Engineer: The target is a BolA family transcriptional regulator from Gammaproteobacteria. Its site combines a strand edge, which offers backbone hydrogen bonds, with a helix bearing aromatic and charged side chains. How does a nanobody satisfy both?

The target sequence is MTKDQIRDLIQAGLPNAQVDVRGDDGQHFEAVVICPDFAGKMPIAQHRMVYATLGDKMGRDIHALQLTTRAAP

The starting nanobody is QVKLQQSGGGLVQPGGSLRLSCAASESISSIIEGGWYRQAPGNQRELVATINDGDSTTYADSVKGRFTISRDNAKNTVYLQMNNLEPGDTAVYYCNLETLEYDGKYVLYWGQGTQVTVSS

Here is the predicted structure of the unmutated complex.
């Protein structure tokens, strides 16, 4: 997968988010996801919301995902 | 680069036991959450067990009482002890680990899978 495909999947699943995805090796990716829907949630719950947008591509096309989540900029 | 190394799979008779291991390389500081998943041919990948950094666990109903997830933070390893194995447990088992890296960032890693086969 490409970083743009990952960004598009996250954005589709979290319409209110600002999403930045980096990755130049096709296997290890970094995502920064800023979404007001994260407000009041523990970090693990925020991460699970992002993982859910990617479905079963986690573990098949994405071997490692470094993730930063914030409720606001 | 950090990779997950899975081990402990193989062929076992019904009623037997296996212990799966899922170890991260030496570049992480701690495991926040670990999980085991399995996929048999023609099926969706299903959750088997999870453990968090407070040792709270969850199990699929089909494995409760037979499987035990545990962790060793000093070794960056999560284990799955599988007892009283049944043919229906035959699958490829995948681990994942959500880690806190030494640079303070959170990373979710997935293992490449290990085959478990339960047959007479």
């Amino acid at each position: 997968m490409t970083k743009d495909q990952i960004r598009d999947l996250i954005q589709a699943g979290l319409p209110n988010a600002q999403v930045d995805v980096r990755g130049d090796d096709g296997q290890h990716f970094e995502a920064v996801v800023i979404c007001p829907d994260f407000a009041g949630k523990m970090p693990i719950a925020q991460h699970r919301m992002v993982y859910a947008t990617l479905g079963d591509k986690m573990g098949r096309d994405i071997h490692a995902l470094q993730l930063t989540t914030r409720a606001a900029p | 680069q950090v990779k997950l190394q899975q081990s402990g799979g193989g062929l076992v008779q019904p009623g037997g036991s296996l212990r799966l291991s899922c170890a991260a390389s030496e570049s992480i500081s701690s495991i926040i959450e670990g999980g085991w998943y399995r996929q048999a041919p023609g099926n969706q990948r299903e959750l088997v067990a999870t453990i968090n950094d407070g040792d709270s666990t969850t199990y699929a109903d089909s494995v409760k009482g037979r499987f035990t997830i545990s962790r060793d933070n000093a070794k960056n390893t999560v284990y799955l002890q599988m007892n009283n194995l049944e043919p229906g447990d035959t699958a490829v088992y995948y681990c994942n680990l959500e880690t806190l890296e030494y640079d303070g960032k959170y990373v979710l890693y997935w293992g490449q899978g290990t085959q478990v086969t339960v047959s007479s």

Analyst: The structures and binding outcomes here are all computed, and none is measured. Numbering runs sequentially along each chain, with no antibody scheme. The binder's CDR3 lies along the target strand: binder Tyr106, Leu108 and framework Trp110 pair backbones with target Leu67, Leu65 and the loop residue His63. On the target helix, His47 and Tyr51 hydrogen-bond to binder Glu98, and Arg48 forms a salt bridge with binder Glu33 in CDR1.

Engineer: What does p.Asp103Glu/p.Lys105Arg/p.Tyr106Glu/p.Val107Tyr do in CDR3?

Analyst: It is predicted to destabilize the complex severely. Originally, binder Asp103 grazes target Gln66, Lys105 rests against it, Val107 touches Leu65 and Gln66, and Tyr106 packs against His47. The variant has no reliable pose, and no single mutation can be blamed.

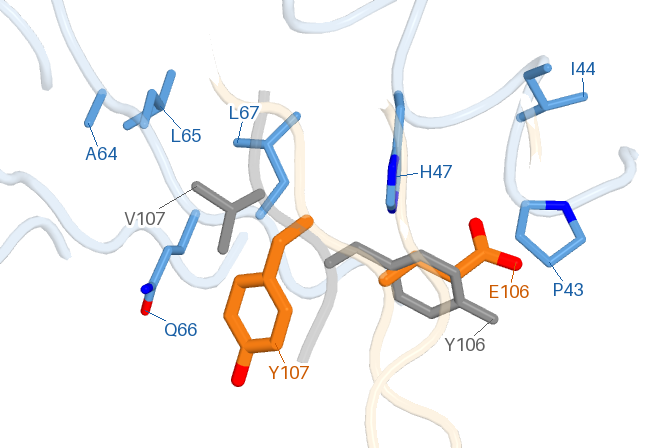
Binder p.Tyr106Glu and p.Val107Tyr near target His47, Leu65 and Gln66, with old side chains gray, new ones orange and target residues blue. Throughout, dashed lines are the polar contacts of just the one model drawn; the discussion ignores those that don't recur across predictions.

Engineer: And p.Tyr106Glu alone?

Analyst: A large predicted loss, again without a trustworthy pose. Glutamate probably cannot replace the broad ring lying against target His47, and its charge is costly to bury.

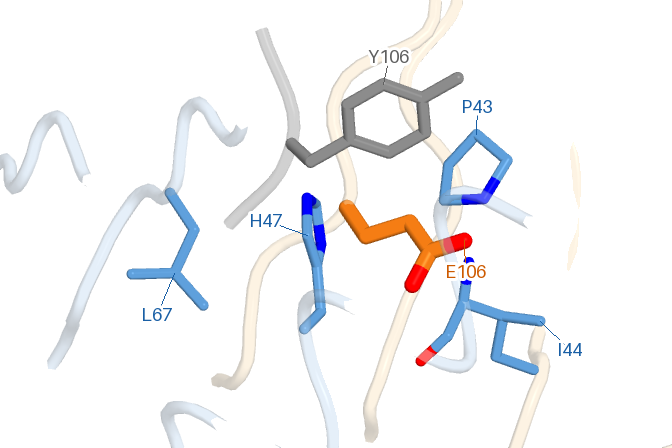
Binder p.Tyr106Glu beside target Pro43, His47 and Leu67.

Engineer: What about p.Asp103Asn/p.Tyr106Glu/p.Val107Ala/p.Tyr109Thr?

Analyst: It scores below the working design, which is still the starting one, and its placement is uncertain. Besides losing the ring at 106, it shrinks binder Val107 and Tyr109, the CDR3 residue covering target Ala64.

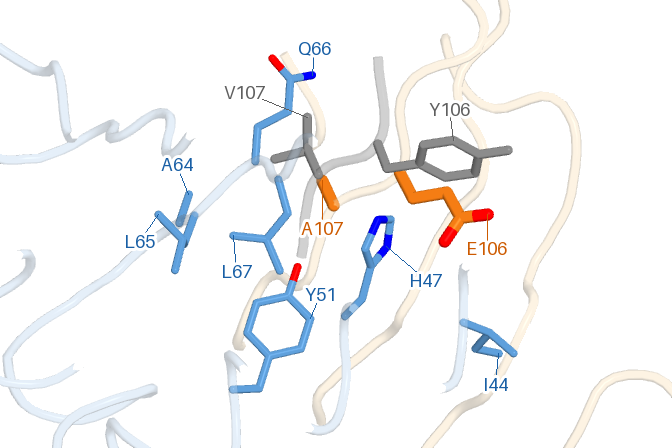
Binder p.Tyr106Glu and p.Val107Ala with target His47, Leu65 and Gln66.

Engineer: How does p.Glu33Ala/p.Tyr106Thr/p.Tyr109Phe fare?

Analyst: It is expected to be a weaker binder, with no dependable pose. Alanine cannot form the salt bridge to target Arg48, and threonine offers His47 little surface. Either could matter, as could the missing hydroxyl at 109.

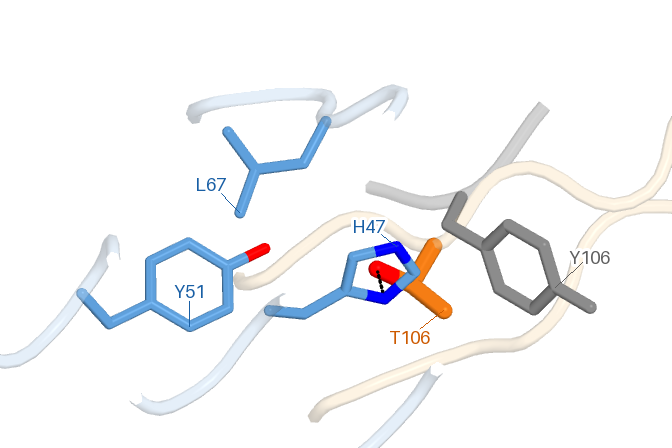
Binder p.Tyr106Thr near target His47, Tyr51 and Leu67.

Engineer: What happens with p.Tyr106Gln?

Analyst: It is predicted to diminish binding sharply, and the pose becomes uncertain. Glutamine is neutral, so charge alone seems not to explain the glutamate result. Lost ring packing against target His47 fits both.

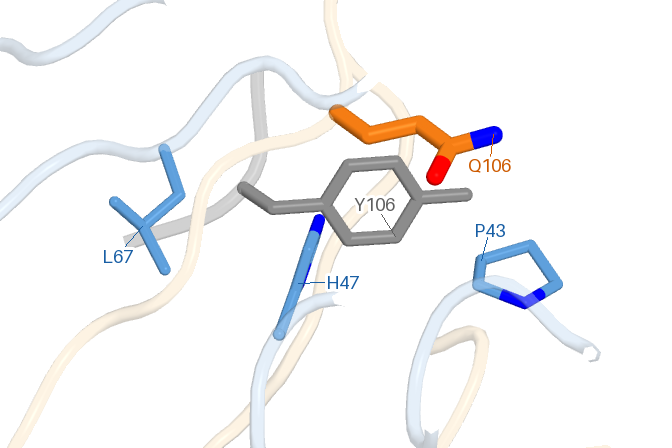
Binder p.Tyr106Gln beside target Pro43, His47 and Leu67.

Engineer: And p.Glu33Asp/p.Glu98Leu/p.Tyr106Gly/p.Leu108Tyr?

Analyst: A predicted loss, with no clear docking. In CDR3, leucine cannot make Glu98's hydrogen bonds, glycine removes the ring at 106, and tyrosine enlarges Leu108, which nestles against target Tyr51 and Met58. The acid at 33 is shortened too, so the causes are entangled.

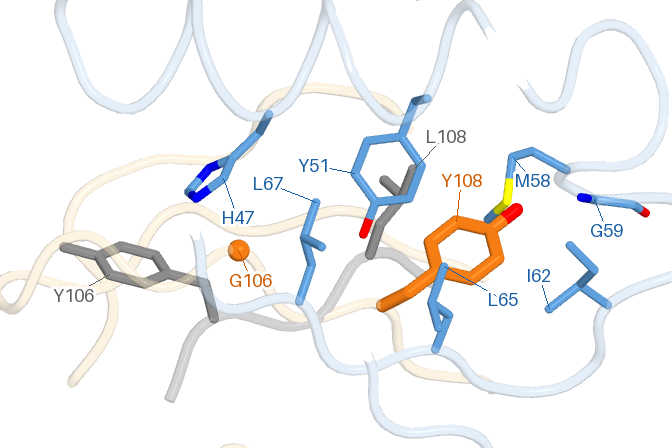
Binder p.Leu108Tyr and p.Tyr106Gly with target His47, Tyr51 and Met58.

Engineer: What does p.Glu33His/p.Glu98Asp/p.Asp103Gly/p.Leu108Tyr give?

Analyst: It scores below the working design and lacks a credible pose, although binder Tyr106 remains. The shorter Asp98 may not reach target His47 and Tyr51, but the acid facing Arg48 is also gone and position 108 is bulkier.

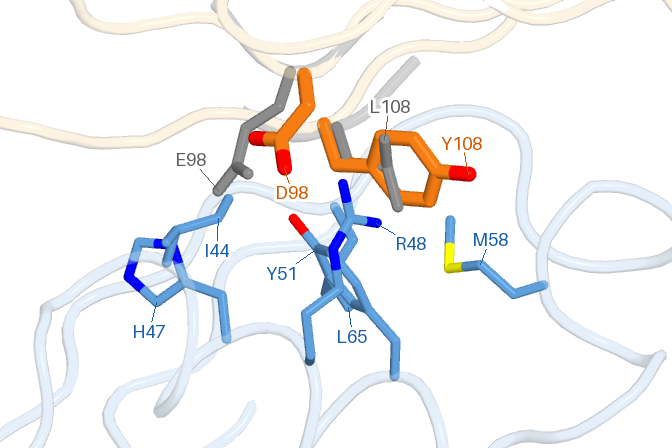
Binder p.Leu108Tyr and p.Glu98Asp near target His47, Tyr51 and Met58.

Engineer: How about p.Glu98Asp/p.Tyr106Gln/p.Tyr109Asn?

Analyst: This is expected to be a much weaker binder, and its position is unresolved. Glutamine at 106 gives a large predicted loss by itself, so we learn little about the shorter acid at 98 or the polar residue facing target Ala64.

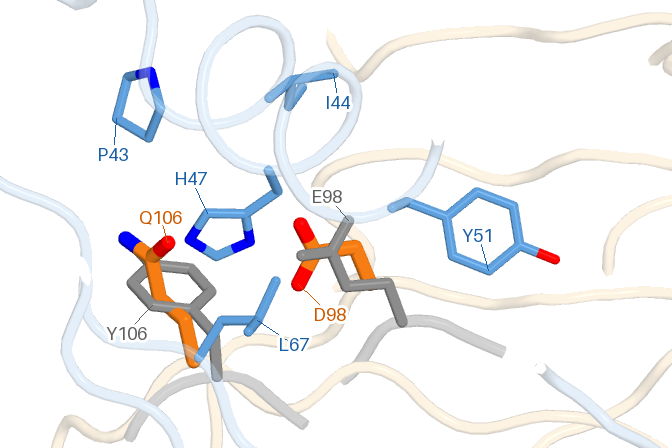
Binder p.Tyr106Gln and p.Glu98Asp with target His47, Tyr51 and Leu67.

Engineer: And p.Tyr106Phe/p.Val107Ala/p.Leu108Phe/p.Tyr109Phe?

Analyst: It is predicted to destabilize the complex, leaving no firm pose. All four residues along the target strand are now nonpolar, so hydrophobicity alone appears insufficient. Shape may matter, particularly against target Tyr51 and Met58.

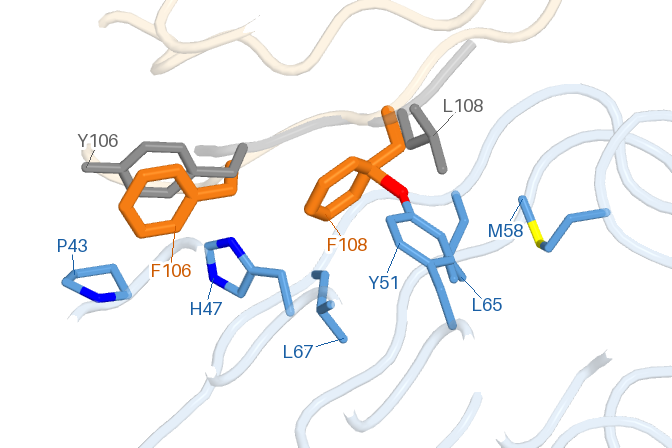
Binder p.Leu108Phe and p.Tyr106Phe near target His47, Tyr51 and Met58.

Engineer: What does p.Tyr109Val do?

Analyst: It is predicted to boost binding, and becomes the working design. Valine packs against target Ala64 just as tyrosine does, so the contacts don't explain the gain. Its beta-branched shape may favor the extended backbone needed for strand pairing.

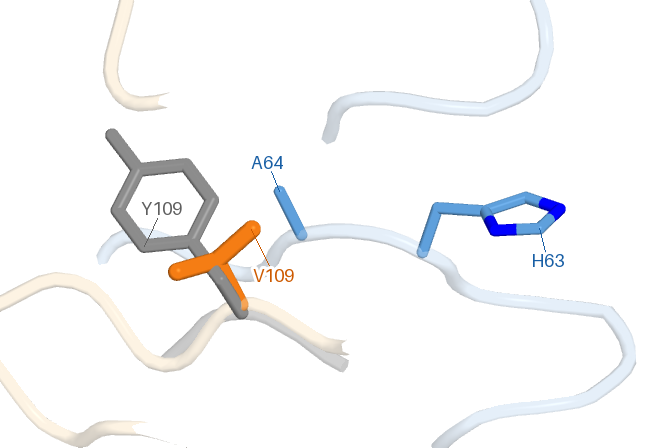
Binder p.Tyr109Val beside target His63 and Ala64.

Engineer: On that background, what about p.Tyr106Ser?

Analyst: It scores below the working design. Serine keeps the backbone pairing with target Leu67 and hydrogen-bonds to His47 in place of packing against it. The pose shifts, however, and binder Glu98 loses its bonds to His47 and Tyr51. Binder Arg45 also leaves the like-charged target Arg60, evidently without compensating. The ring may help hold the neighboring contacts in position.

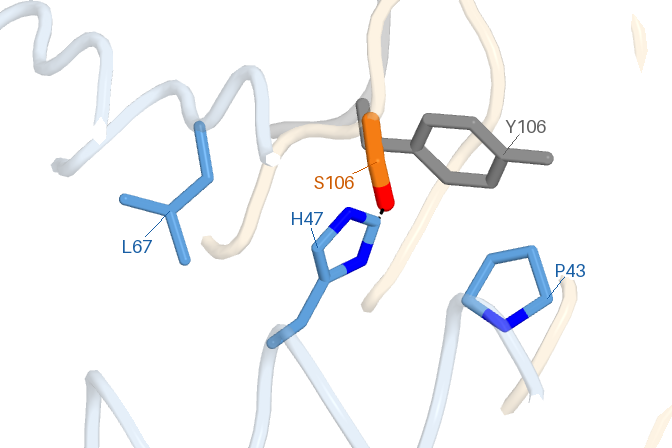
Binder p.Tyr106Ser with target Pro43, His47 and Leu67.

Engineer: And p.Glu33Trp?

Analyst: A predicted loss. Tryptophan lies against target Arg48 instead of forming a salt bridge, and the binder's framework Arg45 loses its hydrogen bond to the Met58 backbone. The new packing apparently does not repay those losses.

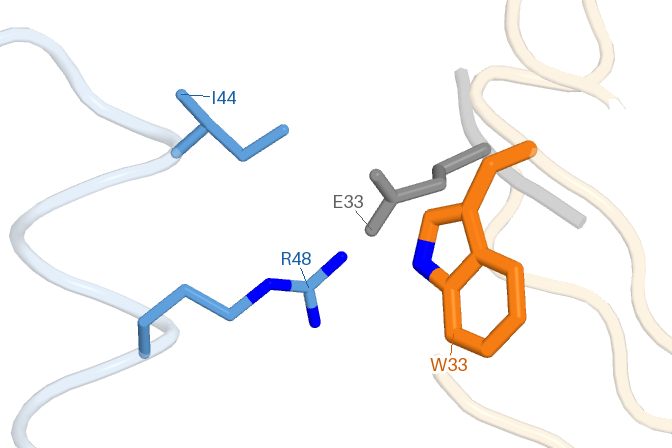
Binder p.Glu33Trp near target Ile44 and Arg48.

Engineer: How does p.Asp55Gly/p.Lys105Gln/p.Val107Thr compare?

Analyst: It scores about level with the working design and is not kept. Binder positions 105 and 107 still touch target Gln66, and Gln105 adds a hydrogen bond to Thr68 without evident benefit. Position 55, in CDR2, has no lasting target contact either way.

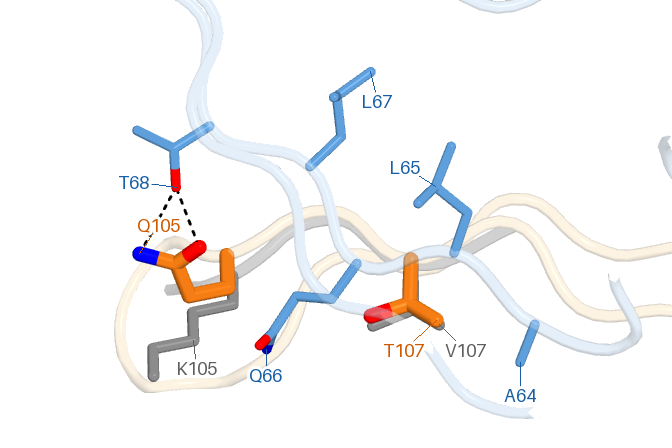
Binder p.Val107Thr and p.Lys105Gln along target Gln66 and Thr68.

Engineer: What about p.Glu33Arg/p.Leu108Met/p.Val109Ala?

Analyst: It is predicted to destabilize the complex greatly, with no convincing pose. Arginine could repel target Arg48, methionine is more flexible than leucine against Tyr51 and Met58, and alanine offers Ala64 less surface. Their effects cannot be separated.

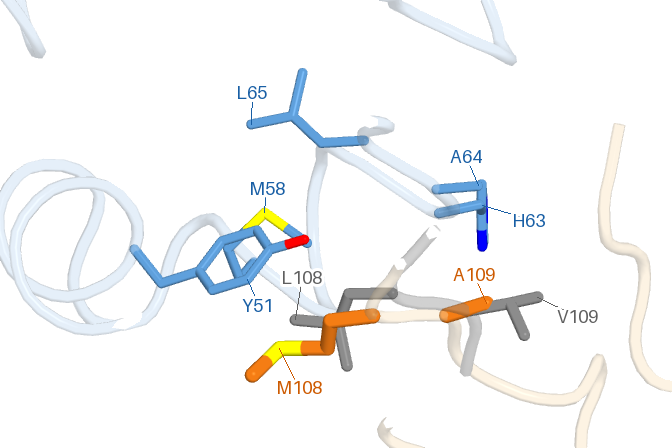
Binder p.Leu108Met and p.Val109Ala with target Tyr51, Met58 and Ala64.

Engineer: And p.Leu108Tyr alone?

Analyst: It is expected to be a weaker binder, and cannot be placed reliably. Leucine fits against target Tyr51 and Met58 while its backbone pairs with Leu65. A longer, rigid ring with a hydroxyl probably fits that space poorly.

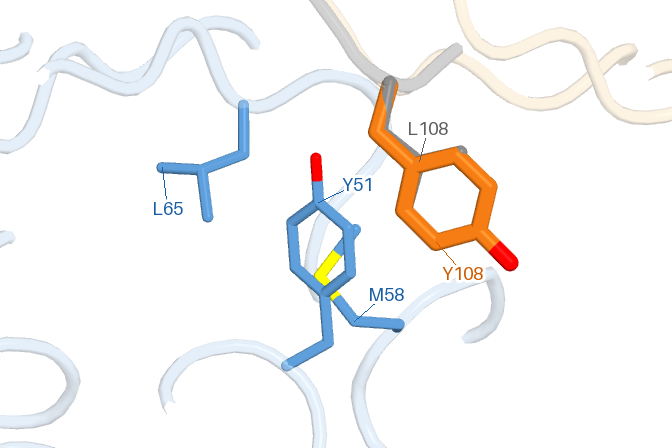
Binder p.Leu108Tyr beside target Tyr51, Met58 and Leu65.

Engineer: What comes of p.Ser30Lys/p.Glu101Asp/p.Lys105Gln/p.Val107Thr?

Analyst: A predicted gain, and all four mutations enter the working design. Binder Gln105 now hydrogen-bonds to target Gln66 as well as packing against it, and Thr107 keeps valine's contact there. Positions 30 in CDR1 and 101 in CDR3 make no stable target contact. The same pair at 105 and 107 scores level when combined with p.Asp55Gly, so it cannot simply take the credit.

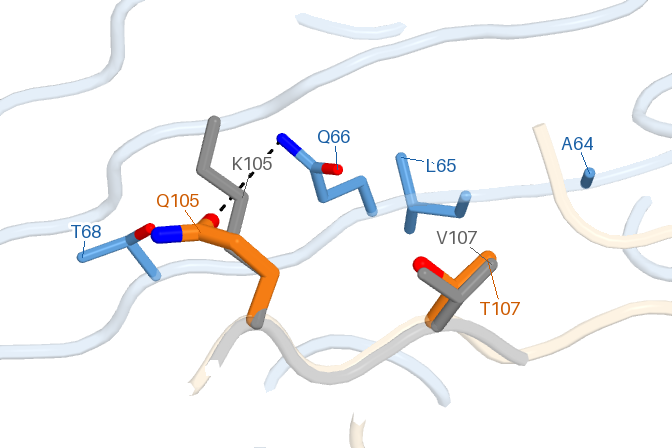
Binder p.Val107Thr and p.Lys105Gln along target Leu65, Gln66 and Thr68.

Engineer: And p.Glu33Asp/p.Tyr106Phe/p.Thr107Lys?

Analyst: It scores far below the working design, with an uncertain pose. It shortens the acid facing target Arg48, removes the hydroxyl from the ring on His47, and puts a long cation by Gln66. Phenylalanine at 106 appears only with other mutations, so the hydroxyl's value remains open.

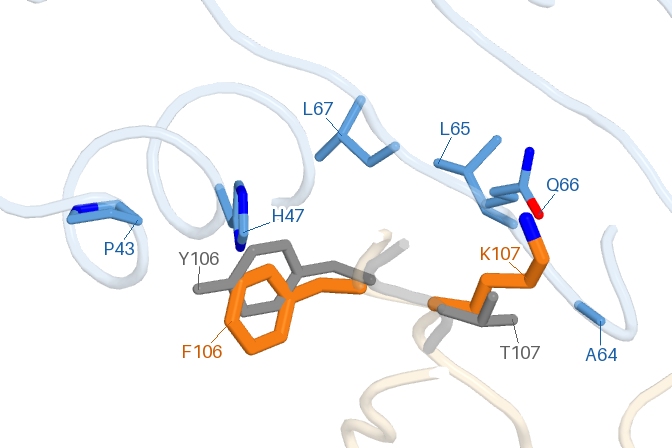
Binder p.Tyr106Phe and p.Thr107Lys, overlaid on the earlier design's pose, near target His47 and Gln66.

Engineer: What does p.Ile28Leu/p.Glu33Phe/p.Asn52Asp do?

Analyst: It is predicted to stabilize the complex and becomes the working design. Binder Phe33 gives up the salt bridge to target Arg48 and packs against Tyr51, while binder Ile32 gains contact with Ile44. Positions 28 in CDR1 and 52 in CDR2 have no persistent target contact before or after. Nonpolar packing on the helix may explain the gain, with phenylalanine reaching Tyr51 where tryptophan settles on Arg48, but no variant isolates it.

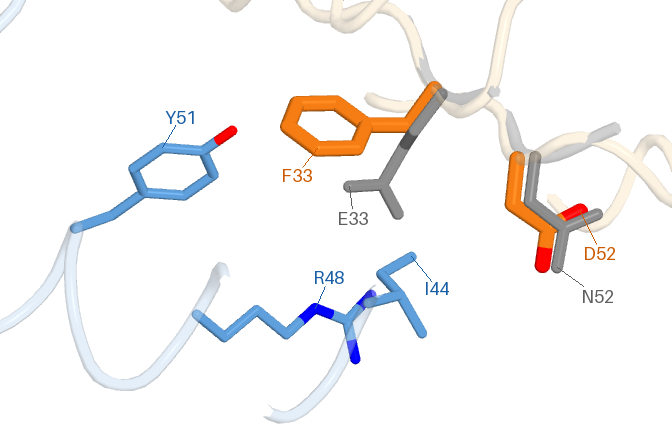
Binder p.Glu33Phe and p.Asn52Asp with target Ile44, Arg48 and Tyr51.

Engineer: And p.Gln105Tyr?

Analyst: It is predicted to diminish binding. Tyrosine still touches target Gln66, but lacks the hydrogen bond that Gln105 now makes to the Leu67 backbone. Binder Phe33 also loses contact with Tyr51, and binder Arg45 with Arg60. New contacts from binder Gln1 to target His28 and from Thr107 to Leu65 apparently fall short of compensating.

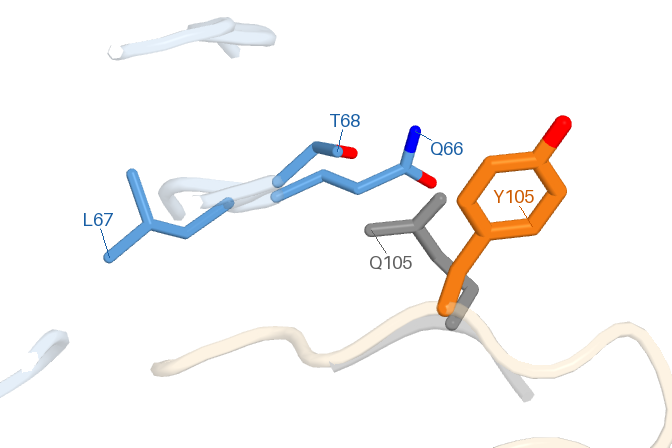
Binder p.Gln105Tyr beside target Gln66, Leu67 and Thr68.

Engineer: Which design comes out best overall?

Analyst: The one carrying p.Ile28Leu/p.Ser30Lys/p.Glu33Phe/p.Asn52Asp/p.Glu101Asp/p.Lys105Gln/p.Val107Thr/p.Tyr109Val. It scores far above the start, with a confidently modelled interface.

Its sequence is QVKLQQSGGGLVQPGGSLRLSCAASESLSKIIFGGWYRQAPGNQRELVATIDDGDSTTYADSVKGRFTISRDNAKNTVYLQMNNLEPGDTAVYYCNLETLDYDGQYTLVWGQGTQVTVSS

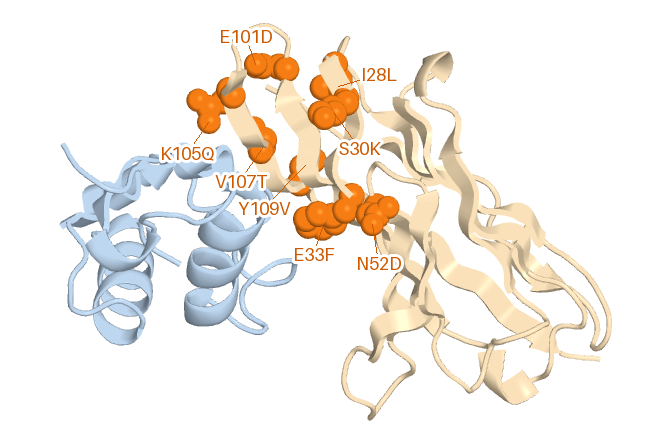
The final complex, with the target pale blue, the binder pale orange and side chains that differ from the start as orange spheres.

Engineer: So what does this target want from a binder?

Analyst: The predictions favor an extended segment whose positions 106, 108 and 110 pair backbones with target Leu67, Leu65 and His63. They favor tyrosine at 106 against His47 and Pro43, leucine at 108 against Tyr51 and Met58, and compact valine at 109 over Ala64. The best design also retains Glu98, bonded to His47 and Tyr51, and Trp110, against Met58 and Gly59, though neither is tested alone.

Supported as parts of combinations are Gln105 and Thr107 by target Gln66, and Phe33 on Tyr51, with Ile32 meeting Ile44. The salt bridge to Arg48 appears dispensable. The predictions disfavor replacing the ring at 106 with an acidic, amide or small polar side chain, putting tyrosine at 105 or 108, and putting tryptophan at 33.